# Tuning a minibinder against a Ruminococcus DUF4440 protein

The target, a DUF4440 domain-containing protein from Ruminococcus (possibly one domain of it): MLWREQKTNGMIYPESSEESAVLKAFETMQQAMIDKDMDTLDKVIKAGTIFTHMSGKQQTKAEYFAEIKNGTLNYYGYHIADLFISVDEDHAVLTCTTTLDANVYGFSGSWDLHTNAYFEKTNGEWIYCNNQER

The starting design, an 88-residue minibinder: SLYRKYRKLAKKLEKRAEKIAKKLEKEGIEVNAENLLEGFFEFFENLSEEELEEYFRMVRAFDPGVKTVDELAYSAYHIYIGSLIPQV

Computed backbone of the complex, before any changes:
Amino acid sequence: MLWREQKTNGMIYPESSEESAVLKAFETMQQAMIDKDMDTLDKVIKAGTIFTHMSGKQQTKAEYFAEIKNGTLNYYGYHIADLFISVDEDHAVLTCTTTLDANVYGFSGSWDLHTNAYFEKTNGEWIYCNNQER
Amino acid sequence: SLYRKYRKLAKKLEKRAEKIAKKLEKEGIEVNAENLLEGFFEFFENLSEEELEEYFRMVRAFDPGVKTVDELAYSAYHIYIGSLIPQV
């Protein structure tokens, strides 16, 4: 099995209310990608978000969602390591190594992503808004 | 940095994958993972020794155990496929 379920081991601030909420938003997004729950994905990702690929290629939210729906991107599981969360008022950044089990363009494998996820708090909810390095 | 090395290699491999895909389309062959991977095997088998050494160096930054041309092609393909994944 290439699947590895997310564990809380190694989390820096799992007990902080805001850090826990940011982590929960990130995990909700990851699980929605696995489940192909497009309604949840639409709600937890800010309108107009641009996704940056590991190569630096960019795509719109609509383009990314289309790849999940059409079977180009299929996520099976994730594992988080080296987690760090920083919250500043209504802005947050989550960094980690995300080991992803997936089938991408028909090719099954496991990839280590350098996650650098930005969140904004909108109406009390942490919403994903950028994955680009700063 | 290692990330910038990855980006550079990934862009190079994306361009190669595009060329392979265009060739497959022109020949009436389905563009899928298996046929693209086979195209990668053919590409690397036909490189000069100097070109192969350059690719070995670049790929070994991410897969240090690569020794054969077939392993190189497979590892390069894995890197290419990873480049299609948004960093989320």

The binder's first helix lies against the target loop at Met54 and Ser55, and its fourth meets the target's Val104, Phe107 and Trp111. Its tail runs along the target strand from Phe51 to His53 and ends near the target's Met29 and Met33.

All structures and binding outcomes here are computed predictions, not measurements. Each candidate makes substitutions in the parent sequence, the best binder so far, and is compared with it.

1. Binder Tyr6 touches target Met54, and Pro86 nestles against target Phe51, His53 and Tyr64. With Y6V and P86V, would predicted binding stay the same? No, it would decrease. Both valines keep those partners, but binder His78 loses a hydrogen bond to target Trp111. Proline's rigid ring may help position the neighboring residues.

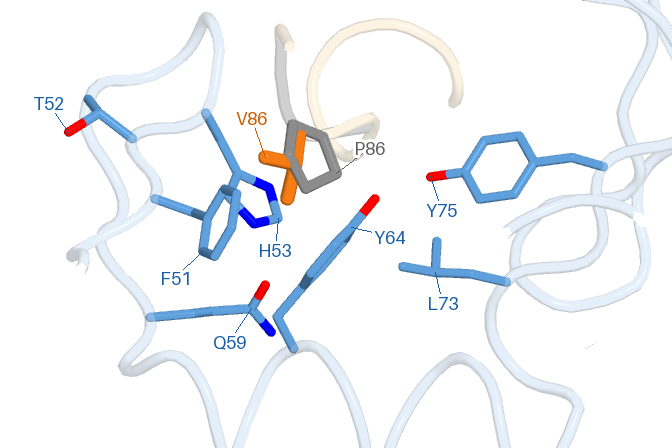
P86V near target Phe51, His53 and Tyr64, with the old side chain gray, the new one orange and target residues blue. These views use one predicted model apiece and draw its polar contacts as dashes; only those that persist from model to model count as bonds in the text.

2. Binder Ala33 meets target Gly106 and Phe107, while Pro86 sits in its aromatic pocket. Is the A33Y, P86L candidate predicted to outperform the parent sequence? No, it falls far short. No reliable bound arrangement emerges, so crowding by the larger side chains is only a guess.

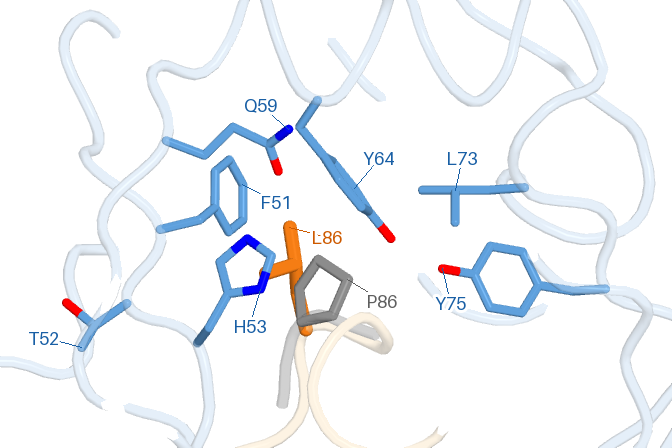
P86L beside target Phe51, His53 and Tyr64.

3. Binder Tyr6 rests on target Met54, and Leu84 grazes target His53, Leu73, Val104 and Tyr105. If we make Y6F and L84S, do we lose predicted affinity? Yes, it falls sharply. Phe6 keeps Met54 and Ser84 touches Tyr105, so the contacts explain little. A polar serine may suit these largely greasy surroundings poorly.

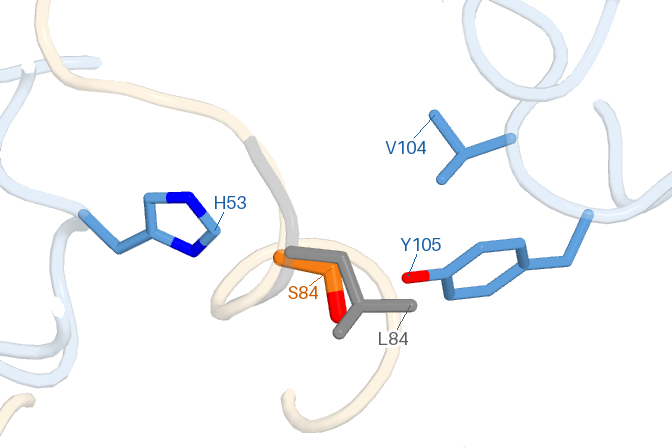
L84S with target His53, Val104 and Tyr105.

4. Binder Tyr77 leans on target Phe107. Val88 touches target Met29, Met33, Phe51 and Tyr128, and its backbone bonds to Thr115. Would Y77F and V88Q leave modelled binding unchanged? No, it would increase, and this becomes the parent sequence. Phe77 keeps Phe107. Gln88 retains both methionines, hydrogen-bonds to target Gln30 and pairs backbones with target Asn116. That polar anchoring plausibly helps, though neither substitution is tested alone.

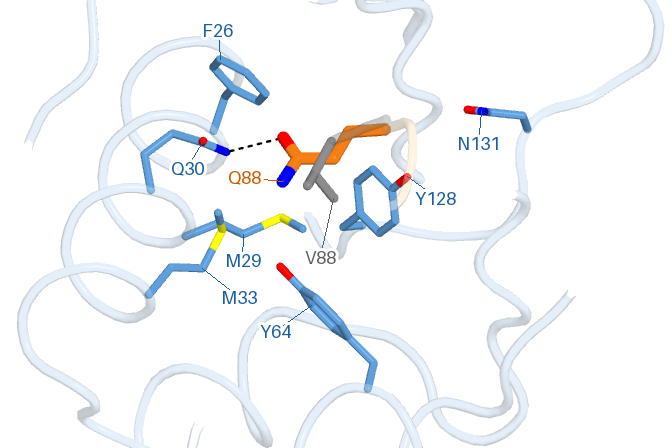
V88Q among target Met29, Gln30, Met33 and Tyr128.

5. Binder Lys11 touches target Ser55, Phe77 touches target Phe107, and Ile81 spans target Val104, Phe107 and Trp111. Does the K11V, F77I, I81V candidate beat the parent in predicted binding? No, it underperforms. Every partner remains, but the smaller side chains may fill the hydrophobic patch less snugly.

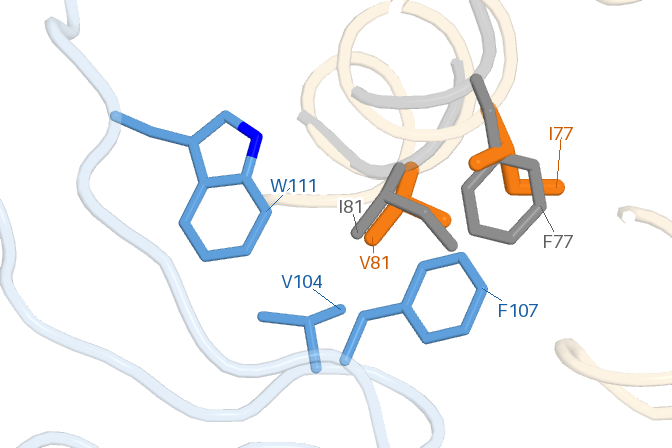
I81V and F77I facing target Val104, Phe107 and Trp111.

6. Binder Tyr3 contacts target Met54, and Pro86 now reaches target Leu73 as well as its aromatic pocket. Do Y3W and P86V cost computed affinity? Yes, it drops. Trp3 adds target His114, but Val86 misses Leu73 and binder Gln88 loses target Met29. P86V is shared with candidate 1, which casts suspicion on it.

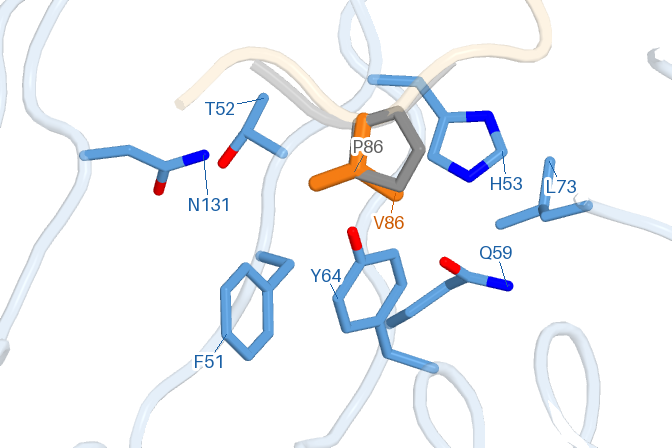
P86V near target Phe51, His53, Tyr64 and Leu73.

7. Binder Arg7 only brushes the target's Met54 loop, while Ile81 covers target Val104, Phe107 and Trp111. With R7G and I81M, would predicted binding hold steady? Yes, it would stay about the same, and the parent is kept. Met81 trades Trp111 for target Tyr105, suggesting that a flexible hydrophobic chain fits here. Arg7 seems to contribute little.

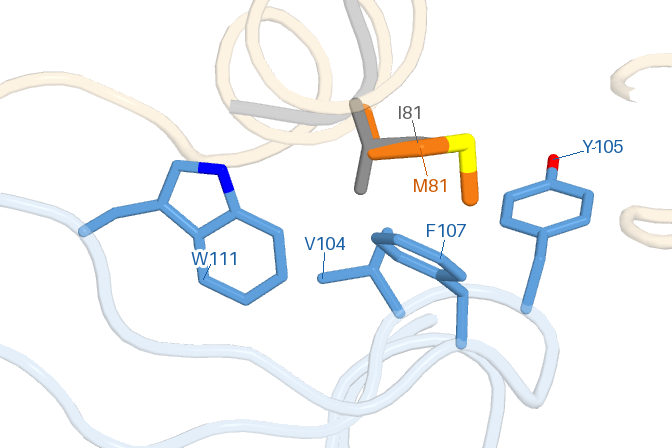
I81M with target Val104, Tyr105, Phe107 and Trp111.

8. Binder Phe77, His78 and Ile81 cluster around target Phe107, and His78 hydrogen-bonds to target Trp111 and the Ser110 backbone. Is the F77Y, H78Q, I81W candidate expected to bind better than the parent? No, far worse. The model finds no convincing placement. Tyrosine served at 77 originally, so losing the histidine or adding tryptophan's bulk is the likelier cause.

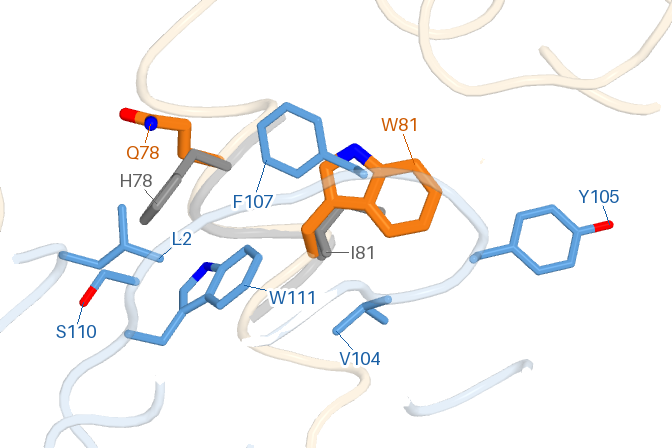
I81W and H78Q near target Phe107, Ser110 and Trp111.

9. Binder Lys11 and Glu14 both touch target Ser55, the glutamate through a hydrogen bond. If we make K11R and E14D, does predicted affinity suffer? No, it is roughly preserved, and the parent stands. Both still touch Ser55, though the shorter aspartate drops the bond. That bond may be dispensable, or offset by binder Ala10 now meeting target Met54.

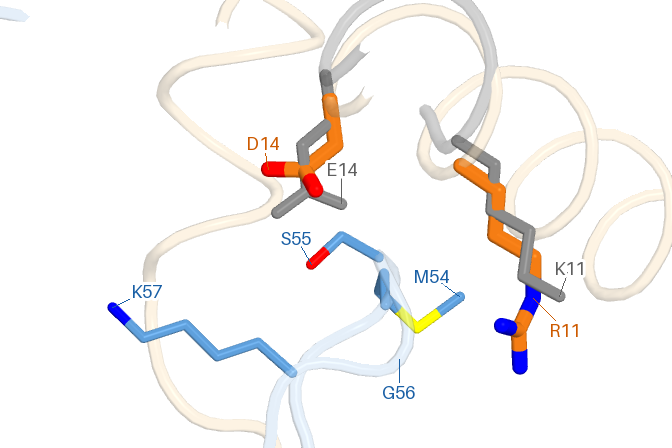
E14D and K11R beside target Met54, Ser55 and Lys57.

10. Binder Lys11 meets target Ser55, Ser83 skims target His53 and Met54, and Gln88 bonds to target Gln30 and Asn116. Would K11P, S83F and Q88A leave computed binding as it is? No, it would weaken. Phe83's backbone bonds to His53, but Pro11 loses steady contact and Ala88 touches just target Phe51. The missing polar anchors could be responsible, as could proline disturbing the first helix.

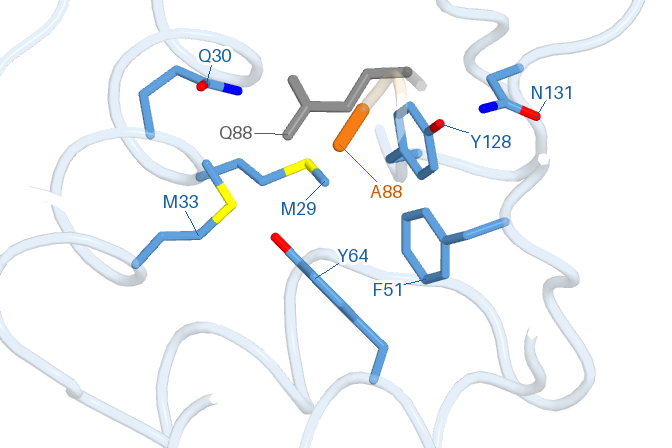
Q88A among target Met29, Gln30, Met33 and Phe51.

11. Binder Ala33 lies at the fringe of the target's Phe107 loop, and Leu84 rests on target Tyr105. Does the A33L, L84R candidate surpass the parent in the prediction? No, it trails badly. Leu33 contacts target Gly106 and Phe107, and Arg84 hydrogen-bonds to Tyr105. However, the arginine also approaches target Lys57, and repulsion between these positive charges may outweigh the gains.

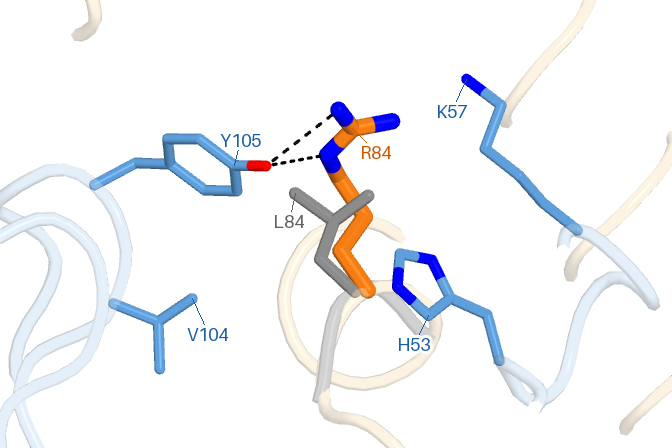
L84R with target His53, Lys57 and Tyr105.

12. Binder Tyr6 touches target Met54, Ile81 the target's Phe107 patch, and Leu84 target Tyr105. Do Y6H, I81R and L84F sacrifice modelled affinity? Yes, a great deal. The binder docks differently: Arg81 leaves the patch, His6 moves toward target Tyr118, and Phe84 lands by target Met29 and Met33. A charge in the hydrophobic patch may disfavor the original arrangement.

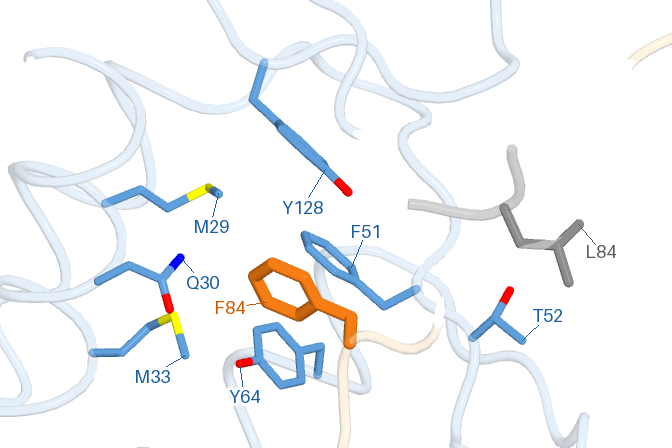
L84F near target Met29, Met33, Phe51 and Tyr64, with the parent binder overlaid on the candidate's pose.

13. Binder Tyr3 contacts target Met54, and Arg7 skirts the same loop. Given Y3W and R7S, would predicted binding be unchanged? Yes, more or less, so the parent remains. Trp3 adds target His114 and binder Glu14 forms a salt bridge with target Lys57, without a net benefit. Tolerance of Y3W here further implicates P86V in candidate 6.

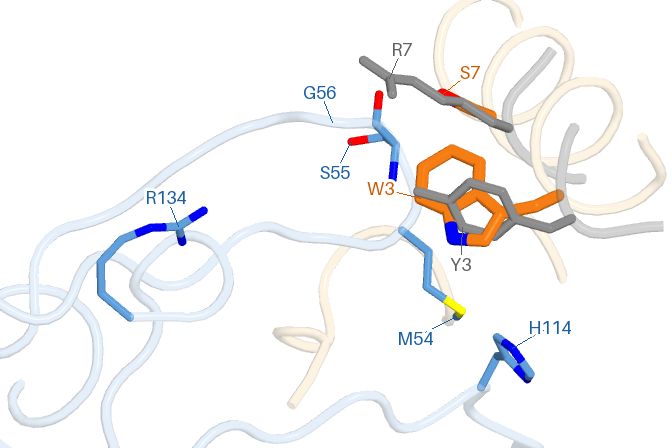
Y3W and R7S by target Met54, Ser55 and His114.

14. Binder Lys11 touches target Ser55, Ile81 the Phe107 patch, and Pro86 target Phe51, His53, Tyr64 and Leu73. Is the K11R, I81F, P86T candidate a better predicted binder than the parent? No, it is much poorer. Arg11 bonds to the Ser55 backbone and Phe81 swaps target Trp111 for Tyr105. Thr86 bonds to target Gln59 but loses His53 and Leu73, apparently a poor exchange, though Phe81's bulk may also matter.

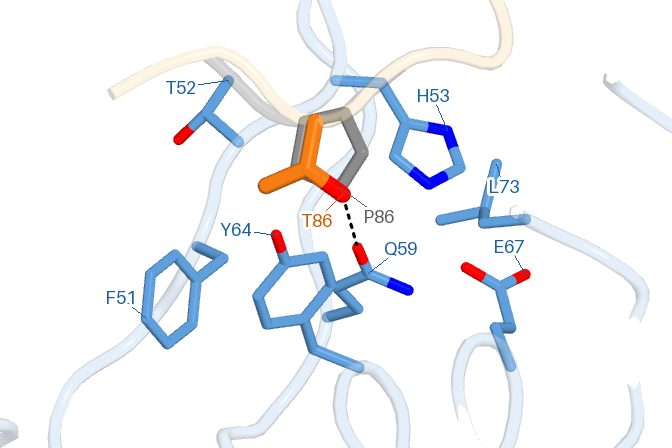
P86T with target Phe51, His53, Gln59 and Tyr64.

15. Binder Lys11 meets target Ser55, Ile79 has no consistent partner, and Ile81 covers target Val104, Phe107 and Trp111. If we make K11R, I79F and I81M, do we give up predicted affinity? No, we gain it, and this becomes the parent sequence. Arg11 bonds to the Ser55 backbone, Met81 keeps Val104 and Phe107, and Phe79 grazes target Met54. Binder Ala10 also settles against that loop. K11R and I81M each appeared in neutral candidates, so the gain may come from Phe79 or from the combination.

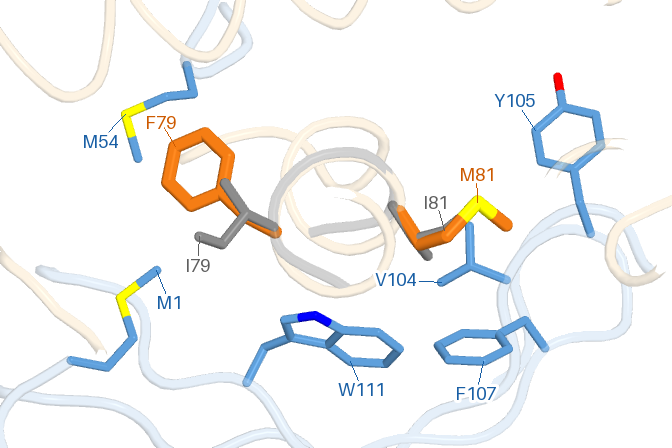
I81M and I79F near target Met54, Val104 and Phe107.

16. Binder Gly82 lightly touches target Trp111, and Pro86 occupies its aromatic pocket. Would modelled binding be the same with G82L and P86G? No, it would fall steeply. Leu82 reaches target Met54, Trp111 and Leu113, but Gly86 scarcely engages the pocket, and binder His78 loses target Phe107 and a bond to Trp111. Glycine probably loosens the tail, while leucine may displace the helix.

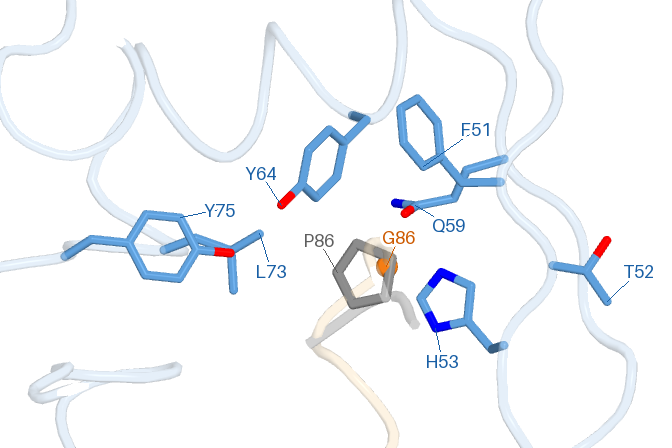
P86G beside target Phe51, His53 and Tyr64.

17. Binder Arg7 touches target Ser55, His78 bonds to target Ser110 and Trp111, and Leu84 meets target Val104. Does the R7M, H78I, L84Y candidate improve on the parent's predicted binding? No, it is far weaker. Met7 shifts to target Met54 and Tyr84 adds target Tyr105. Ile78 keeps target Phe107 and its backbone bond to Trp111, but cannot make histidine's side-chain hydrogen bonds, a likely part of the loss.

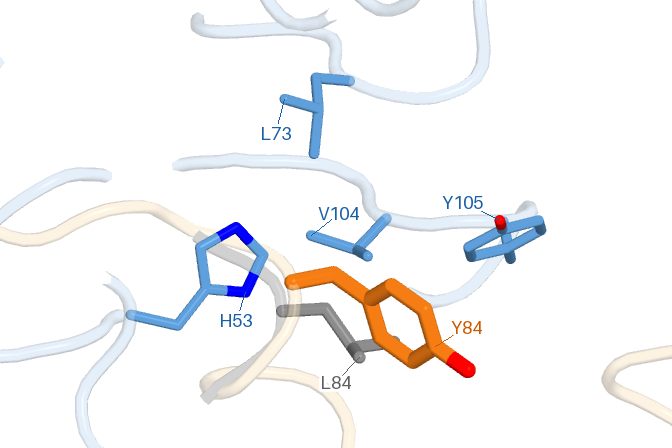
L84Y with target His53, Val104 and Tyr105.

Candidate 15 is the best overall, carrying K11R, Y77F, I79F, I81M and V88Q. It is predicted to bind far better than the start, with a confidently modelled interface.

Its sequence: SLYRKYRKLARKLEKRAEKIAKKLEKEGIEVNAENLLEGFFEFFENLSEEELEEYFRMVRAFDPGVKTVDELAYSAFHFYMGSLIPQQ

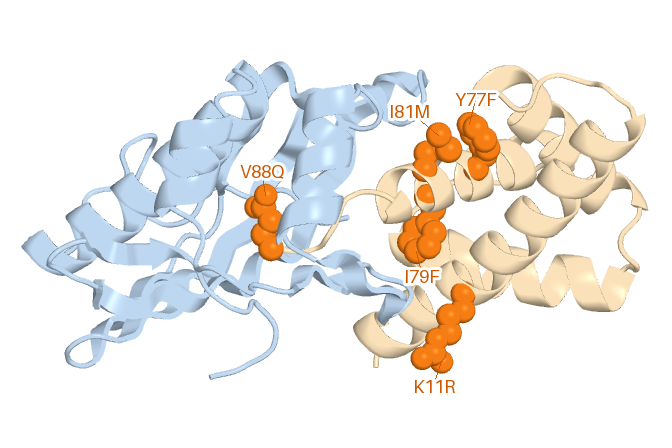
The final complex, with the target pale blue, the binder pale orange and side chains that differ from the start as orange spheres.

So what does this target want? The predictions favor a hydrophobic face against its Val104, Phe107 and Trp111: an aromatic ring at binder position 77, methionine or isoleucine at 81, and leucine at 84. Within that face, they favor histidine at 78 for its hydrogen bonds to target Ser110 and Trp111.

In the binder's tail, they favor proline at 86 for the target's aromatic pocket, Gln87 pairing backbones with target Thr52, and glutamine at 88 reaching target Gln30. The binder's first helix appears more forgiving at 3, 7 and 14, with arginine at 11 able to bond to the target's Ser55 backbone.

Since substitutions always come in groups, individual blame is uncertain. Still, the predictions argue against replacing binder His78, Leu84 or Pro86, enlarging Ala33, putting a charge or a big ring at 81, or bringing a positive charge near the target's Lys57.